The surface this nanobody covers has an acidic patch on a set of strands, exposed hydrophobic side chains beside it, and a rim of helices and loops bearing some positive charges. It belongs to a bacterial polymerase beta nucleotidyltransferase domain-containing protein. All structures and binding effects described here come from computation rather than experiment.

Target sequence: MVIMENVHQKIDTMVKRIVSEFHPLKIILFGSHACGSANFDSDVDLLIVMDTKGSKRKQAAKIDASLADRDIPLDLIVVTPQEFEQYQDIAGHILYPAVRQGRVLYENSA

Starting nanobody: QVQLVESGGGLVQAEGSLRLSCLVSGDIGSIYTMGWYRQAPGKQREFVARINFLGRINYADSVRGRFTISKDNSKKTLYLQMGSLQPEDTAVYYCRLRNYYDYWGQGTQVTVSS

Predicted structure:
């Protein structure tokens, strides 16, 4: 459907901007947009794996602010690489479904 | 550990108003999103409104201008003020909180009669 194609283009644009400005290690799309059950009003759920040199809250705020011109709902979760490894197999944690049902939209090739 | 309890649902006439409350208990951390979803019989659960830890708010197009989400951190309560209600707003309304875990309340019934 044309509406869903426009959402995917918006997601791709946001990912490129995050990568360019913040240099994450990995970005995973999860939730309804990754599973194909999304509708027009569904949140875009992005998991961002990156090193943080301080507060994850401040890092998440910087990324959110950089995308303030967005016109779709966005939910950002920031984890460090250590947290990503530590929690991805814990049932109930959002990483569990994100790794299994999510789509990797960006990964540092190094 | 985190628990969400909705209240404020009920029967209301078209064009009426209701305010839903969601009482949050437990430690929710510093990065999270809270929101309201609804599900009418035989339909998929749909997004209504959300507010994140930075105060950024989003609404579904079908409720924009009629519903207002807010939170009161001192009372640990999320609100949904619903105005200009129509029969199509009839649904079970669910509170959701997502941090590194995904929590849902039990839901509260809203019924809008013509």
């Amino acid at each position: 459907m044309v509406i869903m194609e426009n959402v995917h283009q918006k997601i791709d644009t946001m990912v490129k901007r995050i990568v360019s400005e913040f240099h994450p290690l990995k970005i995973i799309l999860f939730g309804s947009h990754a599973c194909g059950s999304a509708n027009f009003d569904s949140d875009v759920d992005l998991l961002i794996v990156m090193d943080t040199k301080g507060s994850k809250r401040k890092q998440a705020a910087k990324i959110d602010a950089s995308l303030a011109d967005r016109d779709i709902p966005l939910d950002l979760i920031v984890v460090t690489p250590q947290e990503f490894e530590q929690y991805q197999d814990i049932a109930g944690h959002i990483l569990y479904p994100a790794v299994r049902q999510g789509r990797v939209l960006y990964e540092n090739s190094a | 550990q985190v628990q969400l309890v909705e209240s404020g649902g009920g029967l209301v006439q078209a064009e009426g108003s209701l305010r839903l409350s969601c009482l949050v208990s437990g430690d929710i951390g510093s990065i999270y999103t809270m929101g309201w979803y609804r599900q009418a019989p035989g339909k998929q659960r749909e997004f209504v409104a959300r507010i994140n830890f930075l105060g950024r708010i989003n609404y579904a197009d079908s409720v924009r201008g009629r519903f207002t989400i807010s939170k009161d951190n001192s009372k640990k309560t999320l609100y949904l003020q619903m105005g200009s209600l129509q029969p199509e707003d009839t649904a079970v309304y669910y509170c959701r909180l997502r941090n590194y875990y995904d929590y849902w309340g039990q839901g509260t019934q809203v019924t809008v009669s013509s």

Numbering runs sequentially along each chain, not by an antibody scheme. Every edit is in the binder, and each mutant is compared with the reference, the best design so far.

What does Arg50→Tyr + Tyr100→Phe do to the starting design? In CDR2, Arg50 forms a salt bridge with target Asp43. In CDR3, Tyr100 lies against target Ile77, Val79, His93 and Ile94, with hydrogen bonds to Lys56 and the Val78 and Ile94 backbone.

Result: A large predicted loss, with no reliable placement of the binder. Removing the charge or the hydroxyl could each be costly.

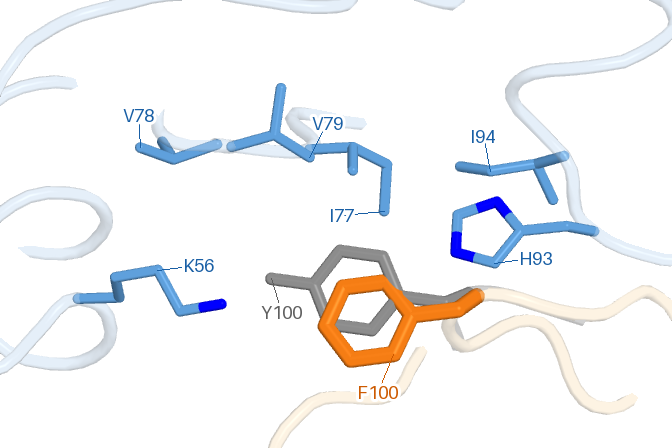
Tyr100→Phe overlaid on the reference pose, with the old side chain gray, the new one orange, and target residues, including Lys56 and Val78, blue. Each close-up shows one of several predicted models, with close polar atoms joined by dashes; a bond that most other predictions lack is treated as absent in the text.

How does Ile31→Glu + Arg56→Tyr fare? Ile31 in CDR1 touches target Lys56 and Arg57, while Arg56 in CDR2 pairs with target Asp64 and rests against the like-charged Arg70.

Result: It comes out far behind in the prediction. Placing an acid near basic residues sounds attractive, but the modelled complex is too uncertain to show which edit hurts.

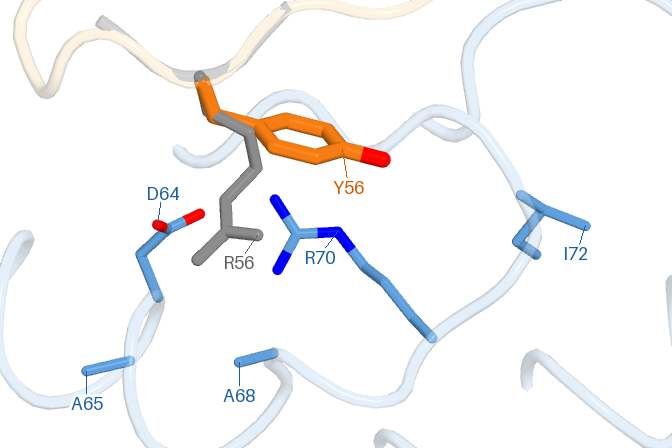
Arg56→Tyr overlaid on the reference pose, near target Asp64, Ala68 and Arg70.

What about Ser30→Ala + Arg98→Lys? Ser30 in CDR1 hydrogen-bonds through its backbone to target Arg57. Arg98 in CDR3 bridges to target Asp45 and Asp75 and touches Phe30 and Ile94.

Result: The prediction is essentially level, and the reference stays. Ala30 keeps the backbone bond, while Lys98 keeps the salt bridges and adds target Asp43, perhaps offsetting its lost hydrophobic contacts.

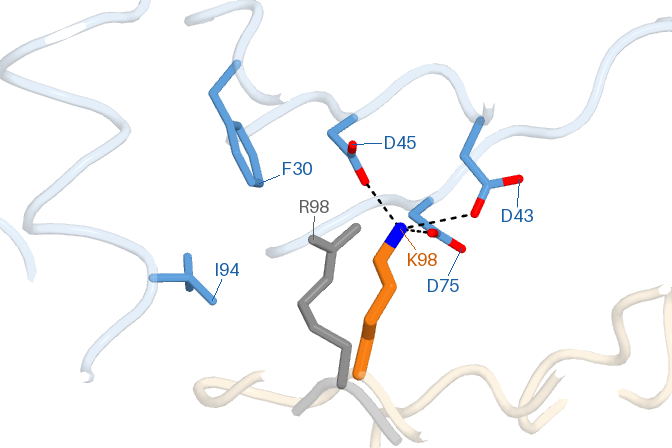
Arg98→Lys among target Phe30, Asp43, Asp45, Asp75 and Ile94.

What follows from Asn58→Asp, which charges a CDR2 side chain lying against target Pro73?

Result: A predicted gain, and Asp58 enters the reference. It still touches target Pro73, as binder Phe47 now does. Binder Asn52 gains a hydrogen bond to target Asp64, binder Phe53 reaches target Ala60, and binder Arg56 loses its salt bridge. The benefit may come from this resettling of neighbors.

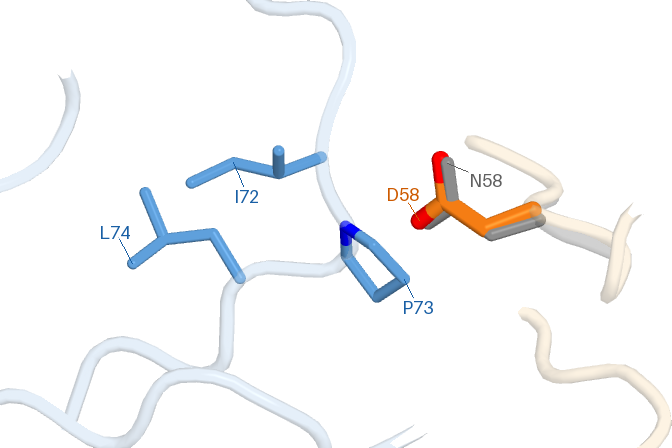
Asn58→Asp beside target Ile72, Pro73 and Leu74.

How does CDR3 respond to Asn99→Ile + Tyr101→Gly? Asn99 only grazes target Ile77 and Ile94, and Tyr101 covers target Gly92 and His93.

Result: The pair is computed to be strongly unfavorable, leaving no dependable binding mode. Glycine may loosen the loop, or the branched isoleucine may distort it.

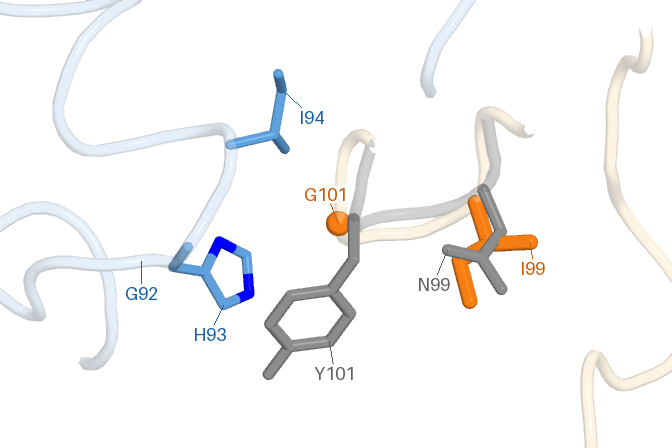
Asn99→Ile + Tyr101→Gly near target Gly92, His93 and Ile94.

Where does Arg56→Asn + Tyr101→Phe land? Arg56 now hydrogen-bonds to the backbone of target Ala68 and Arg70, and Tyr101 still sits on target Gly92 and His93.

Result: Far behind in the prediction, with the binder's position unresolved. Phenylalanine preserves the ring, so asparagine's shorter reach is the likelier cause, though neither edit is tested alone.

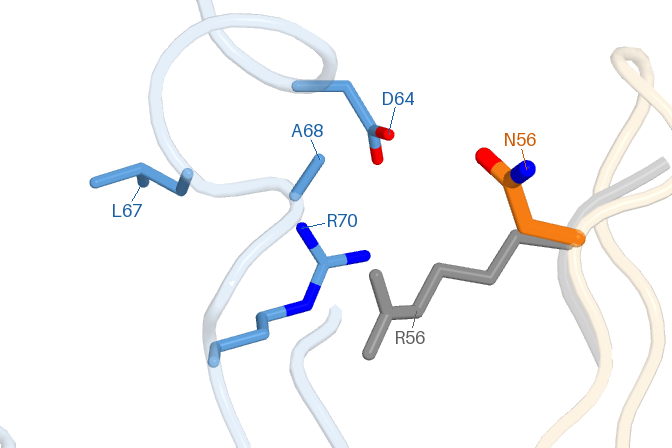
Arg56→Asn overlaid on the reference pose, near target Asp64, Ala68 and Arg70.

What happens with the smaller side chains of Tyr32→Ile + Leu54→Val? Tyr32 in CDR1 has no consistent partner, and Leu54 in CDR2 touches target Ala61 and Asp64.

Result: The mutant comes out ahead in the prediction and becomes the reference. Ile32 meets target Ile77, while Val54 keeps only target Ala61, which binder Phe53 now also reaches. The backbone bond to target Arg57 shifts from binder Ser30 to Ile31. A closer hydrophobic fit is plausible, with the credit undivided.

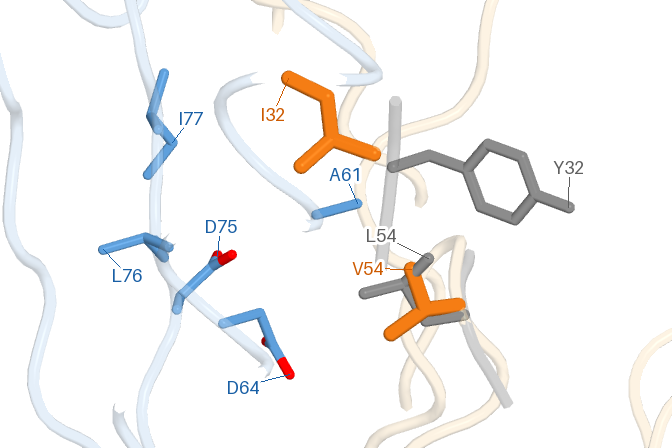
Tyr32→Ile + Leu54→Val with target Ala61, Asp64 and Ile77.

What if Ile32→Tyr + Asp58→Asn restores the starting residues at these positions? Ile32 currently touches target Ile77, and Asp58 touches target Pro73.

Result: A predicted loss. Tyr32 makes no lasting contact, and although Asn58 stays on the proline, binder framework residues Tyr37 and Phe47 let go of target Asp43 and Pro73, respectively. Val54 alone apparently cannot sustain the improvement.

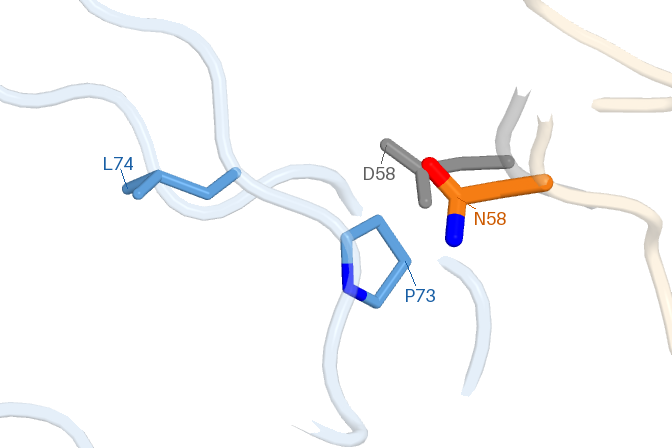
Asp58→Asn beside target Pro73 and Leu74.

Does Ser30→Asp + Ile31→Val move the prediction up or down? Ser30 now just brushes target Arg57, which the Ile31 backbone hydrogen-bonds.

Result: Neither, to any clear degree, so the reference stands. Asp30 leans on target Arg57 without a salt bridge, and Val31 keeps the backbone bond, which presumably depends little on this trimming.

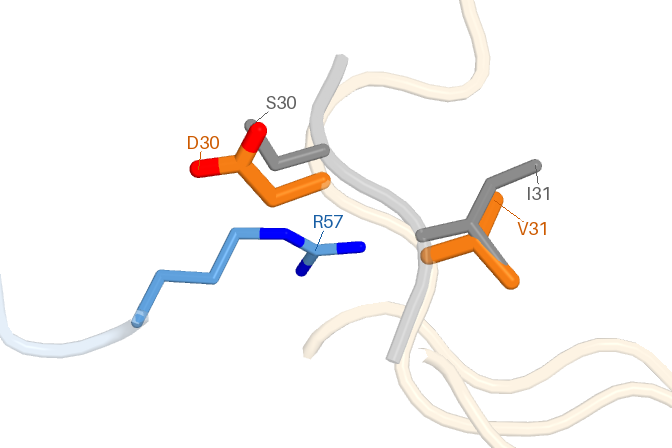
Ser30→Asp + Ile31→Val next to target Arg57.

What comes of Ser30→Asp + Asn52→Tyr + Phe53→Asn + Arg56→Gly? Ser30 skims target Arg57. In CDR2, Asn52 bonds to target Asp64, Phe53 lies across target Arg57, Ala60 and Ala61, and Arg56 holds the target backbone at Ala68 and Arg70.

Result: A large predicted loss, without a trustworthy complex. Asp30 is tolerated in the previous mutant, so suspicion falls on the CDR2 edits, which replace side chains fitted to the helix and adjoining loop.

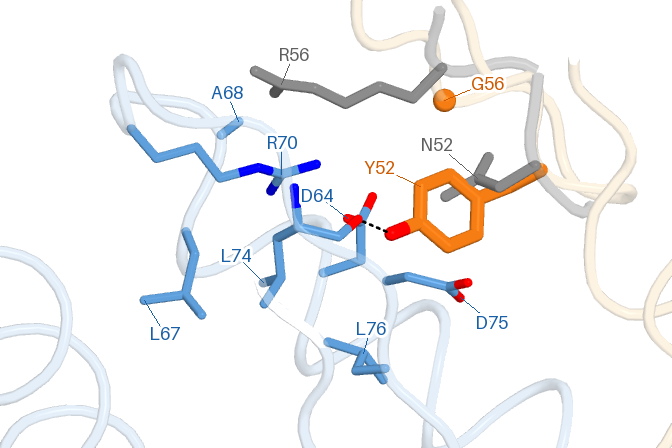
Asn52→Tyr + Arg56→Gly with target Asp64, Ala68, Arg70 and Leu74.

And Asn52→Ser + Phe53→Met + Asp58→Trp + Asp102→Ile? Asn52 and Phe53 hold that same target helix, Asp58 touches target Pro73, and Asp102 in CDR3 hardly reaches target Gly92 and Ile94.

Result: This is computed to be strongly unfavorable, and no convincing arrangement emerges. Tryptophan may be too bulky at position 58, but any of the edits could contribute.

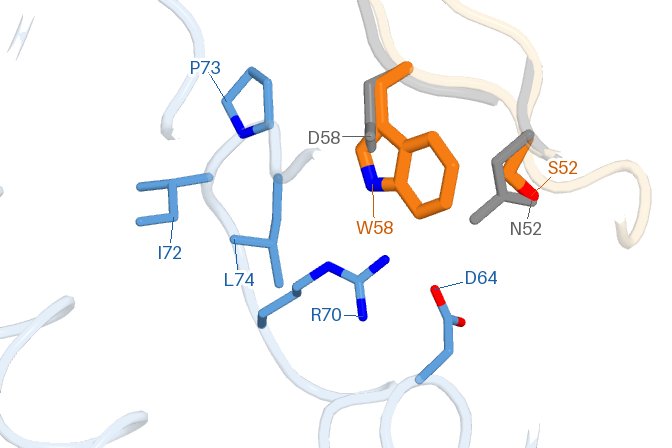
Asn52→Ser + Asp58→Trp overlaid on the reference pose, near target Asp64 and Pro73.

What is the effect of Arg96→His + Arg98→Tyr in CDR3? Both arginines form salt bridges with target Asp75, and Arg98 also pairs with target Asp45 and touches Phe30 and Ile94.

Result: The mutant falls far behind in the prediction and cannot be placed with confidence. Since lysine is tolerated at 98, losing positive charge over the acidic patch is a likely reason.

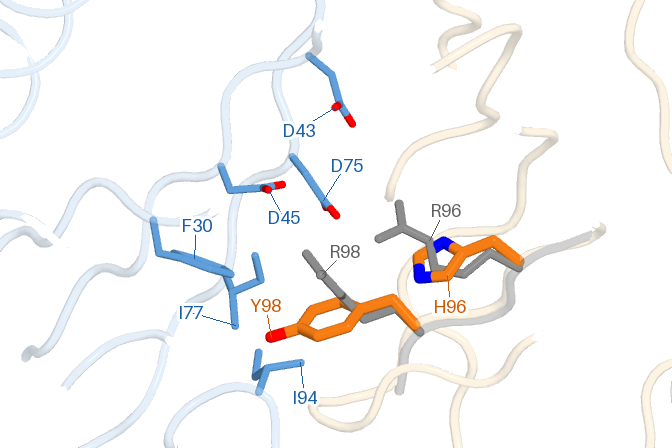
Arg96→His + Arg98→Tyr overlaid on the reference pose, near target Asp43, Asp45 and Asp75.

How does Tyr100→Leu compare? The tyrosine lies against target Ile77, Val79 and His93, and bonds to target Lys56 and the Val78 and Ile94 backbone.

Result: A predicted loss. Leu100 retains only the contact with target His93 and the backbone bond to Ile94. Leucine seems too short to span this site, and its side chain cannot hydrogen-bond.

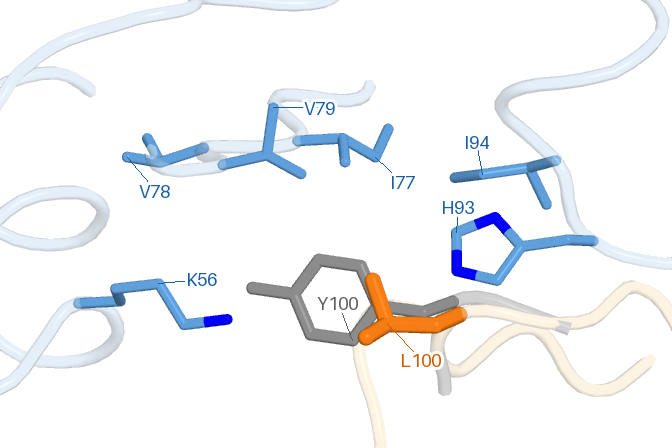
Tyr100→Leu among target Lys56, Ile77, Val78, Val79, His93 and Ile94.

What does Ser30→Asp + Ile31→Val + Thr33→Ser + Tyr101→Thr bring? Ser30 grazes target Arg57 and the Ile31 backbone bonds to it. Thr33 in CDR1 bonds to target Asp75, and Tyr101 rests on target Gly92 and His93.

Result: The combination is computed to be favorable and becomes the reference. Asp30 touches target Arg57, Val31 and Ser33 preserve the existing bonds, and Thr101 trades ring packing for a hydrogen bond to the target Gly92 backbone. The first two edits are neutral as a pair, which points toward Ser33, Thr101 or their combination with the others.

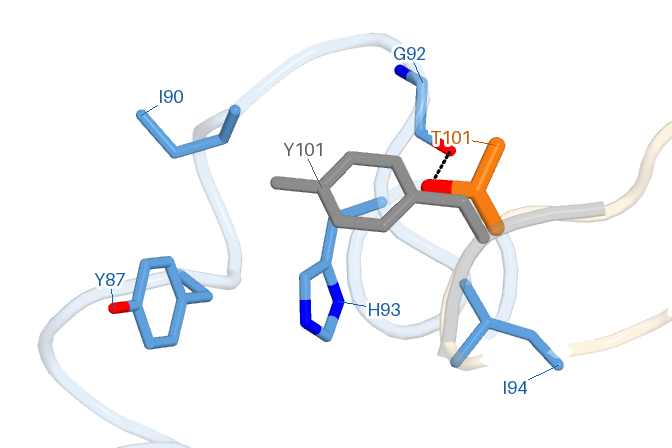
Tyr101→Thr near target Gly92, His93 and Ile94.

Which way does Asp30→Ser + Val31→Ile + Ile32→Tyr + Thr101→Tyr go? Asp30 and Val31 engage target Arg57, Ile32 touches target Ile77, and Thr101 bonds to target Gly92.

Result: It comes out behind in the prediction. The CDR1 contacts persist, even with Tyr32, while Tyr101 returns to packing on target Gly92 and His93. The lost hydrogen bond may matter, though Tyr32 also features in an earlier losing reversion.

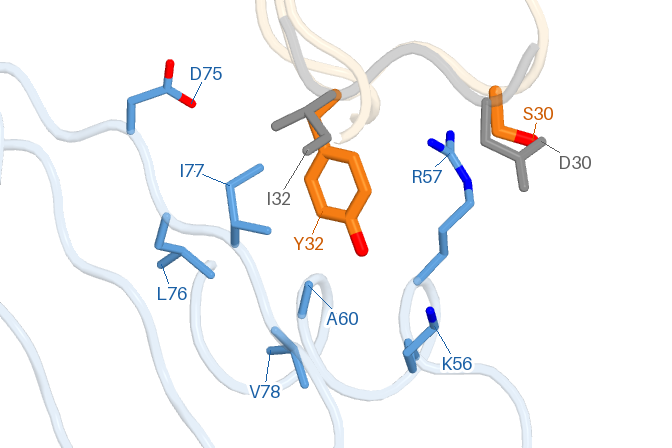
Asp30→Ser + Ile32→Tyr with target Lys56, Arg57 and Ile77.

What should we expect of Phe53→Arg + Val54→Gly + Asp58→Asn + Tyr100→Asp? Phe53 and Val54 cover the target helix around Ala61. Asp58 touches target Pro73 and now bonds to the Leu74 backbone, and Tyr100 spans the site around target Ile77 and Val79.

Result: A large predicted loss, with no settled binding geometry. Charges probably suit neither aromatic site, although the edits cannot be judged separately.

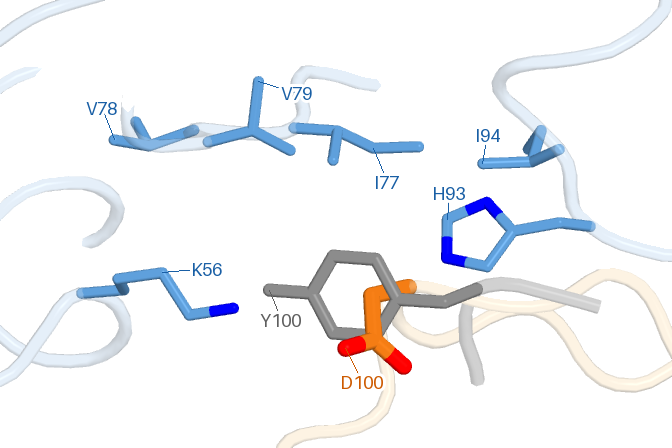
Tyr100→Asp overlaid on the reference pose, near target Lys56, Ile77, Val79 and His93.

The best design overall carries Ser30→Asp + Ile31→Val + Tyr32→Ile + Thr33→Ser + Leu54→Val + Asn58→Asp + Tyr101→Thr. It comes out far ahead of the start in the prediction, with a confidently modelled interface.

Final nanobody: QVQLVESGGGLVQAEGSLRLSCLVSGDIGDVISMGWYRQAPGKQREFVARINFVGRIDYADSVRGRFTISKDNSKKTLYLQMGSLQPEDTAVYYCRLRNYTDYWGQGTQVTVSS

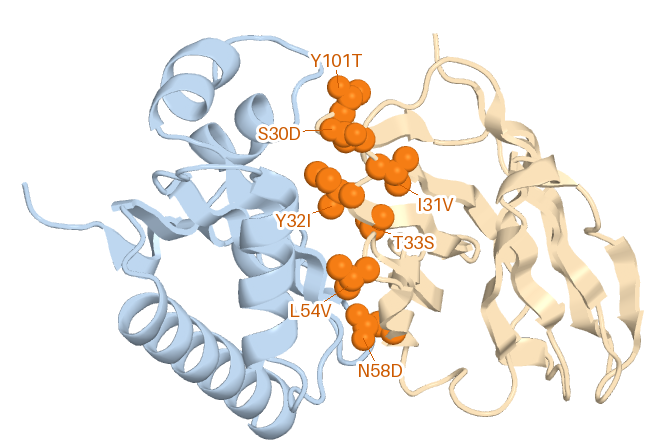
The final complex, with the target pale blue, the binder pale orange, and side chains that differ from the start as orange spheres.

What, then, does this target want? The predictions favor positive charge over target Asp43, Asp45 and Asp75, supplied by binder Arg50, Arg96 and Arg98, with lysine tolerated at 98. They favor tyrosine at binder position 100, where it combines hydrophobic contact with hydrogen bonding. In CDR2 they favor Asp58 beside target Pro73, and retain Asn52, Phe53 and a compact Val54 along the target helix, with the long Arg56 reaching the adjoining loop.

Binder Ile32 and small hydroxyl side chains at 33 and 101 also belong to the favored design, though their support comes from combined edits, and positions 30 and 31 accept modest changes. The predictions argue against stripping the binder's interface arginines of their charge, replacing Tyr100, or rebuilding much of CDR2 at once.